Target, a hemerythrin-like domain-containing protein: MALKWKEQYSTGVWWQDKQHKELFDRLGMLLDALEHSRVREDISTLFEYLESYAIRHFSSEEASMERTGYSGRRAHSGEHRRFLQELAALKSEFEEAATLALIIKVQRQLAEWFVSHIGNMDKSLGAFLRAQEAKHEAVVNC

Starting nanobody binder, numbered sequentially: QVQLVESGGGLVQAGGSLRLSCAASGSISNIKNAGWYRQAPGKQRELVAAIIGGDRLIYADSVKGRFTLSRDNAKNTVYLQMNSLKPEDTAVYYCNVIDDGEYWGQGTQVTVSS

Predicted starting complex, target first:
Amino acid sequence: MALKWKEQYSTGVWWQDKQHKELFDRLGMLLDALEHSRVREDISTLFEYLESYAIRHFSSEEASMERTGYSGRRAHSGEHRRFLQELAALKSEFEEAATLALIIKVQRQLAEWFVSHIGNMDKSLGAFLRAQEAKHEAVVNC
Amino acid sequence: QVQLVESGGGLVQAGGSLRLSCAASGSISNIKNAGWYRQAPGKQRELVAAIIGGDRLIYADSVKGRFTLSRDNAKNTVYLQMNSLKPEDTAVYYCNVIDDGEYWGQGTQVTVSS
């Protein structure tokens, strides 16, 4: 069963929320394909699709952290690097064999990790970005 | 250490039923991730049925509607009920349990005669 977006995952930043929903969709498609033993070329394409979008999404967050001087940038970017490393390792493992062990690793190391990453890191970034916007509005009105 | 003991295999006529058991012993309790694989002569081992996270069941298309995986937490045992058996179900069936390690049974032969 595919991962489903829940309102509790919202950071309040529209582009983060949009991109997070896209990542949930891609993770869900990958898990569903693995669980139903879909054709290898299809599953390989889903791994590449997820990787490409993850890179794009992480680049967006990292650019905003750099532009704003966000103090948590190093730790947050480190988490992004780890996710991409795990994803690449799981893709390689899939090319060797599609197993129950692989499905469980994708669920734990990608899907569950992403939910935790939103709560622990992306919401903090989102709050910071919203506060920066509020400061700009307050200055204009003073 | 975890040991897996499979039982329930044997010879059965097409259309018949068998129930496989995989009992786990040792330093494991509350099996959450387990599966049954099968391997026919000259073929690759394939996943037949699995339980993930203690509650999500998956089945290969070739066995959907005929095979049912269940779990008895009190006995630390995973079952595979195999109904409407066909000659193409003939294989060695292996139990796989994943906890903080990966464990395999030695296999049990299922033979379905026409």

The structures and binding effects described here may be plausible, but all are computed, not measured.

## Mutant 1

The starting binder has no reliable pose on the target, so its contacts are unknown. What does p.Asn33Leu, in CDR1, do?

Result: The mutant scores below the parent sequence, the best design so far, and is dropped. Its pose is also uncertain, so no contacts explain why.

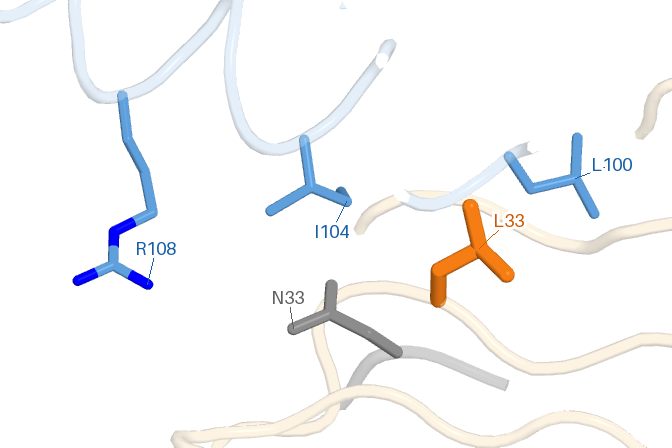
Binder change p.Asn33Leu, with the old side chain gray, the new one orange, and target Leu100, Ile104 and Arg108 blue. Throughout, dashed lines are the polar contacts of just the one model drawn; the description keeps to bonds found in a majority of the models.

## Mutant 2

Binder Arg56, in CDR2, has no defined partner in the parent sequence. How does p.Arg56Thr fare?

Result: It is predicted to impair binding and is discarded. Without a dependable pose, the cause stays open.

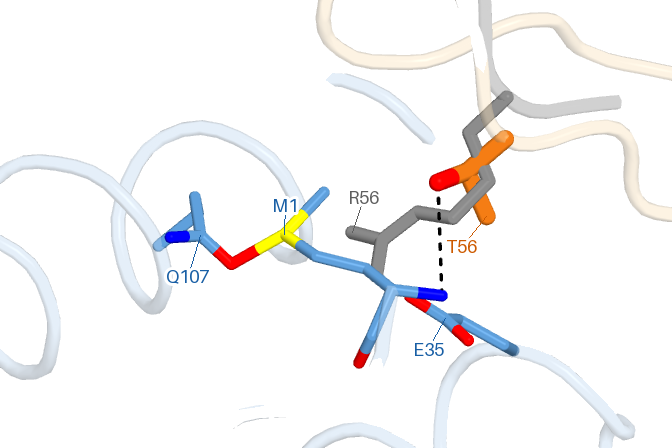
Change p.Arg56Thr with target Met1, Glu35 and Gln107.

## Mutant 3

What follows when p.Gly35Leu adds a side chain at a CDR1 position with unknown contacts?

Result: The predicted effect is negative, and glycine stays. The binder still cannot be placed reliably.

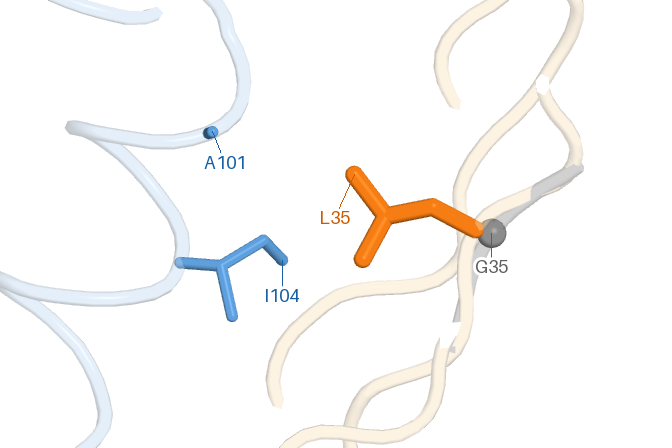
Change p.Gly35Leu, the parent overlaid on the mutant's pose, with target Ala101 and Ile104.

## Mutant 4

No contacts are established for binder Asn30 in CDR1, or Asp99 and Glu102 in CDR3. What does p.Asn30Ser/p.Asp99Glu/p.Glu102Asp do?

Result: These conservative changes are predicted to be tolerated, scoring about level with the parent sequence, which is retained. The pose remains unresolved.

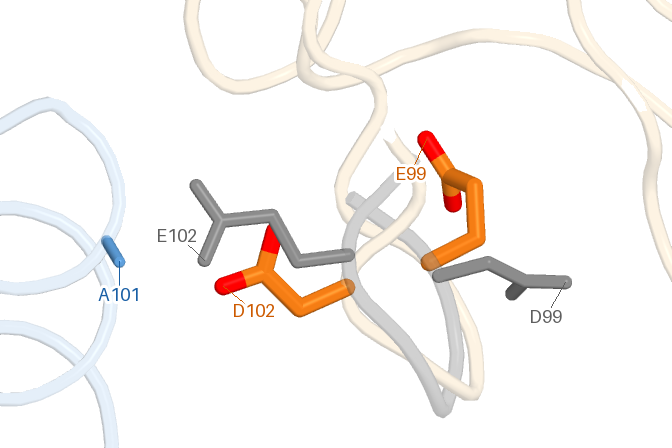
Changes p.Asp99Glu/p.Glu102Asp with target Ala101.

## Mutant 5

Binder Ile58, in CDR2, likewise has no assigned contacts. How does p.Ile58Tyr compare?

Result: It is predicted to be advantageous and is carried forward. A credible pose emerges, with Tyr58 lying against target Glu35 and Ser37 and hydrogen-bonding to the latter. That bond may help settle the binder.

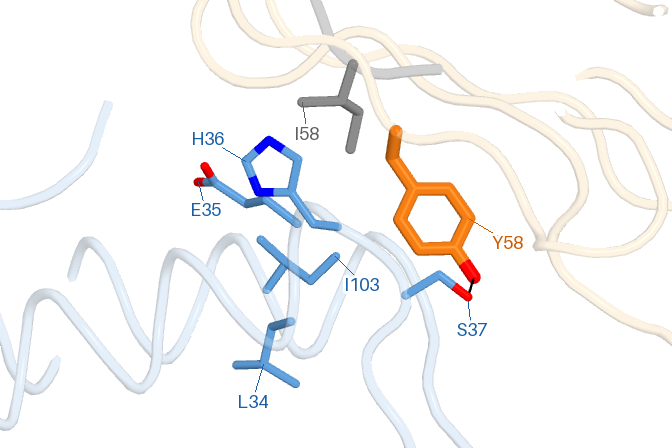
Change p.Ile58Tyr with target Glu35, His36 and Ser37.

## Mutant 6

In CDR2, binder Ile52 rests against target Glu35 and Ile103. What is the effect of p.Ile52Pro?

Result: The change is computed to be unfavorable and is dropped. The pose becomes uncertain, perhaps because proline constrains the backbone and removes isoleucine's packing surface.

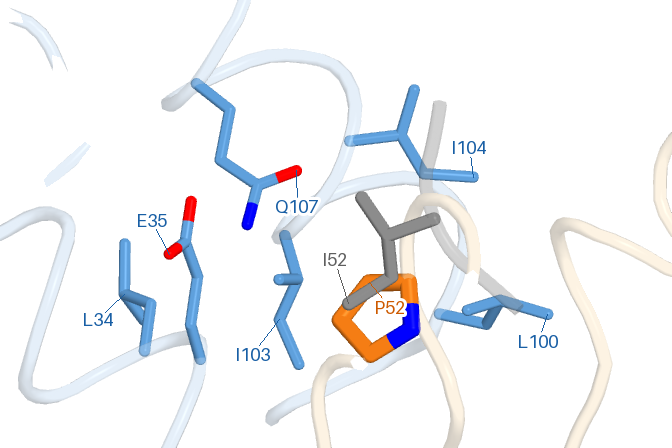
Change p.Ile52Pro with target Glu35, Leu100, Ile103 and Ile104.

## Mutant 7

Binder Gly35 grazes target Leu100, binder Gly53 has no consistent partner, and binder Tyr58 contacts target Glu35 and Ser37. What comes of p.Gly35Ala/p.Gly53Asp/p.Tyr58Ile?

Result: The mutant scores above the parent sequence and replaces it. Ala35 packs against target Leu100, while Asp53 hydrogen-bonds to target Gln107 and forms a salt bridge with Arg108. Ile58 keeps target Glu35 but loses Ser37, and binder Ile52 trades target Glu35 for Leu100. Nonpolar packing and charge pairing may both help, but no change can be credited alone.

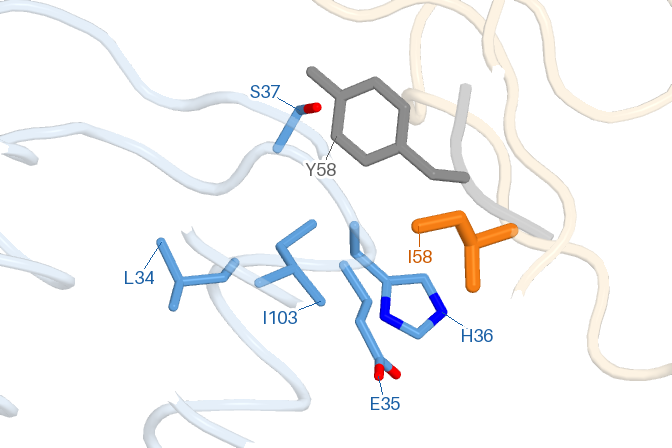
Change p.Tyr58Ile with target Glu35, His36 and Ser37.

## Mutant 8

Binder Asp53 now pairs with target Gln107 and Arg108. How does p.Asp53Gln fare?

Result: It is predicted to be damaging, so aspartate stays. Gln53 keeps the hydrogen bond but loses the salt bridge, suggesting that negative charge matters beside target Arg108. Binder Arg56 also loses its bond to target Gln107, while binder Ile52 regains target Glu35.

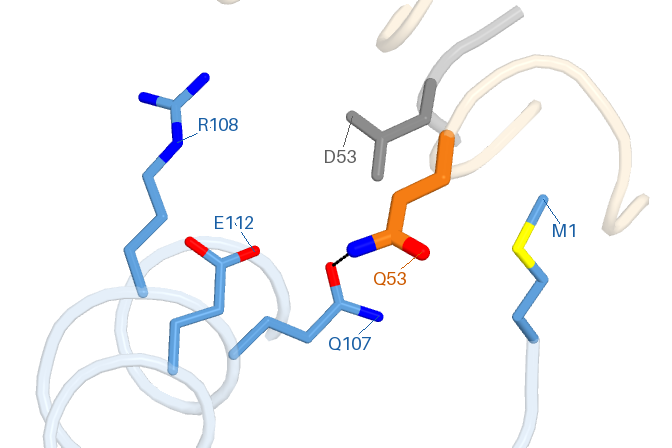
Change p.Asp53Gln with target Gln107, Arg108 and Glu112.

## Mutant 9

Binder Arg56 meets three target residues: Met1 by packing, Glu35 by a salt bridge and Gln107 by a hydrogen bond. What does p.Arg56Val do?

Result: This mutant scores far below the parent sequence and is discarded. Only the Met1 contact survives, probably because valine is short and has no polar group to offer.

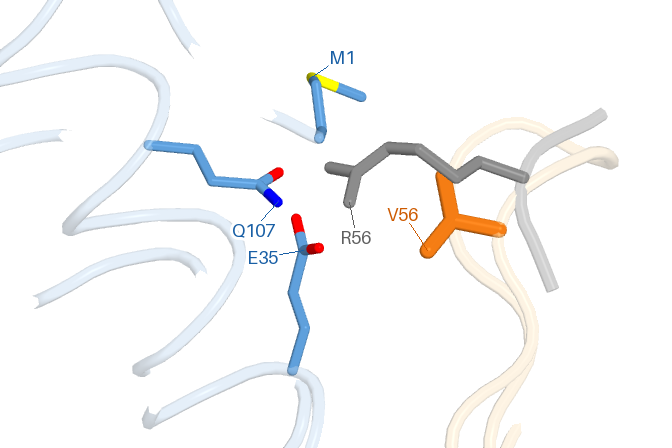
Change p.Arg56Val with target Met1, Glu35 and Gln107.

## Mutant 10

With binder Arg56 still engaging target Met1, Glu35 and Gln107, what does p.Arg56Tyr do?

Result: Tyrosine is predicted to improve binding and joins the parent sequence. It packs against target Met1 and Glu35, hydrogen-bonding to Glu35 and the Met1 backbone. A ring with a polar tip seems to more than repay the loss of arginine's bonds.

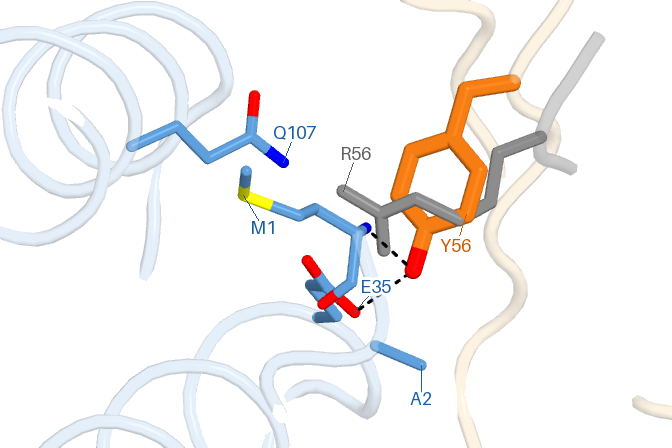
Change p.Arg56Tyr with target Met1, Ala2, Glu35 and Gln107.

## Mutant 11

Binder Ile58 leans on target Glu35, binder Tyr59 brushes target Glu35 and His36, and Ile98 in CDR3 covers target Leu100 and Ala101. What follows from p.Ile58Phe/p.Tyr59Leu/p.Ile98Leu?

Result: The predicted effect is strongly negative, and none is kept. No reliable pose remains. Altered side-chain shapes may spoil the fit, though the three effects cannot be separated.

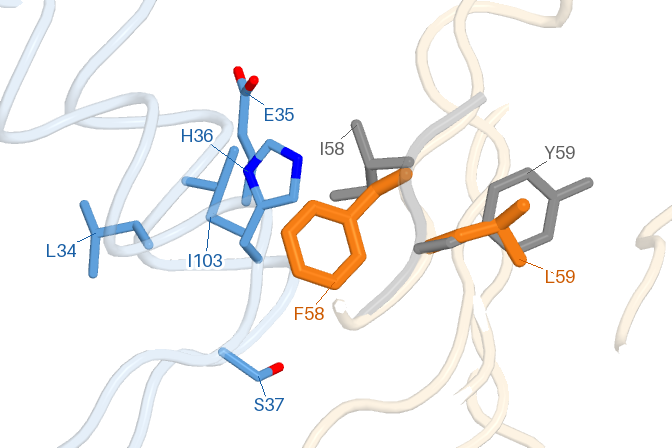
Changes p.Ile58Phe/p.Tyr59Leu, overlaid on the parent's pose, with target Glu35, His36 and Ser37.

## Mutant 12

Binder Asn33 contacts target Ile104, binder Ala50 skims target Leu100, and binder Ile52 packs against both. How does p.Asn33Phe/p.Ala50Ile/p.Ile52Tyr compare?

Result: The set is computed to be highly unfavorable and is dropped. The binder adopts a different pose, with Phe33 on target Ile55, Arg56 and Ser59, and Ile50 on target Ser52. Tyr52 meets target Ile55, Glu62 and Leu84, hydrogen-bonding to Glu62. The combined bulk may not fit the earlier site.

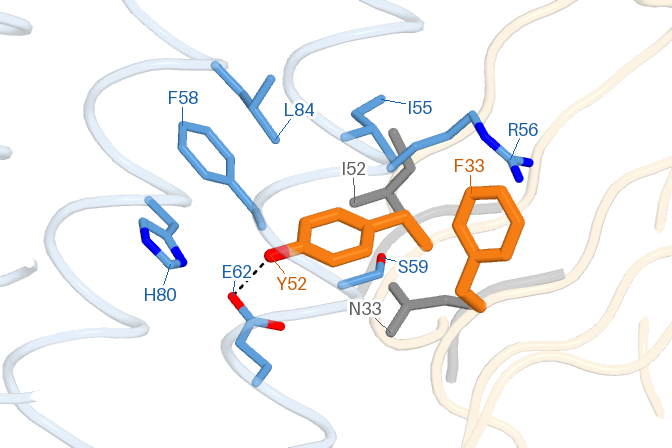
Changes p.Asn33Phe/p.Ile52Tyr, the parent overlaid on the mutant's pose, with target Ile55, Arg56, Ser59, Glu62 and Leu84.

## Mutant 13

Binder Tyr56 both packs and hydrogen-bonds with target Met1 and Glu35. What is the effect of p.Tyr56Leu?

Result: Leucine is predicted to impair binding severely, so tyrosine stays. The pose is no longer dependable. As with valine, a purely nonpolar side chain probably cannot satisfy these partners.

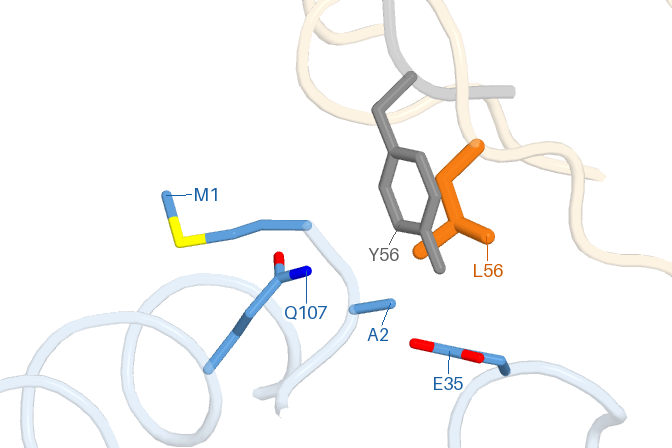
Change p.Tyr56Leu with target Met1, Ala2, Glu35 and Gln107.

## Mutant 14

Binder Ala50, in CDR2, makes only glancing contact with target Leu100. What does p.Ala50Gly do?

Result: The predicted effect is positive, and the mutant becomes the parent sequence. Gly50 touches Leu100 just as lightly, so the contacts do not explain the gain.

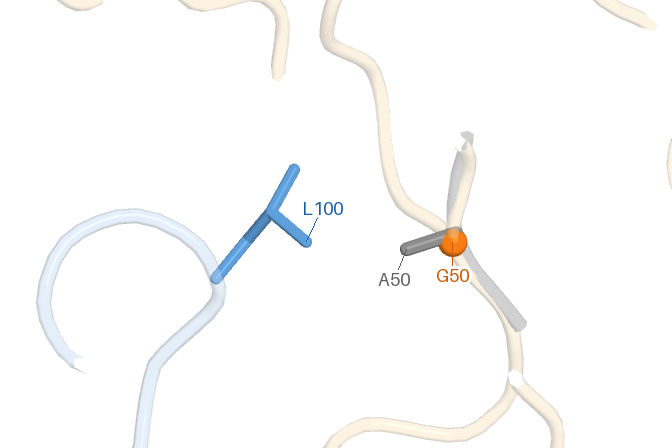
Change p.Ala50Gly with target Leu100.

## Mutant 15

Binder Ile58 sits against target Glu35. How does p.Ile58Tyr fare in the current parent sequence?

Result: It is predicted to be very damaging and is not kept. The change that helps in mutant 5 now leaves the pose unresolved. The intervening changes at binder positions 35, 50, 53 and 56 may leave less room for the ring.

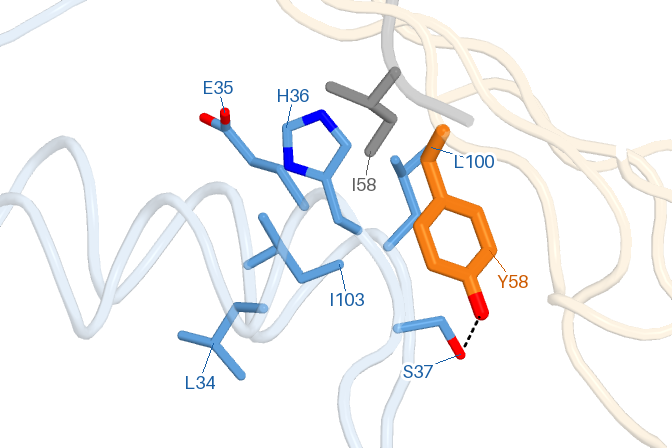
Change p.Ile58Tyr with target Glu35, Ser37, Leu100 and Ile103.

## What the predictions favor

The best design is mutant 14, which carries p.Gly35Ala/p.Ala50Gly/p.Gly53Asp/p.Arg56Tyr and scores far above the start.

Its sequence: QVQLVESGGGLVQAGGSLRLSCAASGSISNIKNAAWYRQAPGKQRELVAGIIDGDYLIYADSVKGRFTLSRDNAKNTVYLQMNSLKPEDTAVYYCNVIDDGEYWGQGTQVTVSS

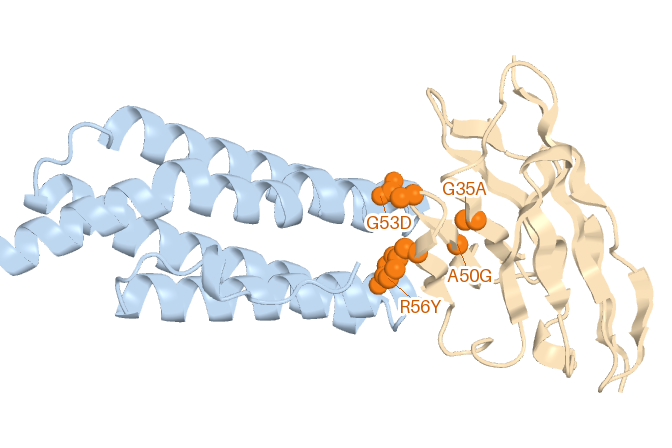
The final complex, with the target pale blue, the binder pale orange and side chains differing from the start as orange spheres.

The predictions favor small to medium, mostly nonpolar side chains against the target's helical patch of Leu100, Ala101 and Ile104. Binder Asn33, Ala35, Ile52 and Ile98 cover it, with glycine preferred to alanine at nearby position 50.

Around that patch, they favor an acidic residue at binder position 53 for target Arg108, and tyrosine at 56 to pack and hydrogen-bond with target Met1 and Glu35. Isoleucine suits binder position 58 in the final setting. The framework adds modelled contacts that no mutant tests: Tyr37 with target Thr99 and Leu100, the Leu47 backbone with target Ser37, and Asp61 with target His36 and Arg38.

In the binder, the predictions argue against proline at 52, losing the charge at 53, aliphatic residues at 56, and enlarging 33, 50 and 52 together. An aromatic ring at 58 helps only in the starting background, so a change favored once needs checking again when its neighbors change.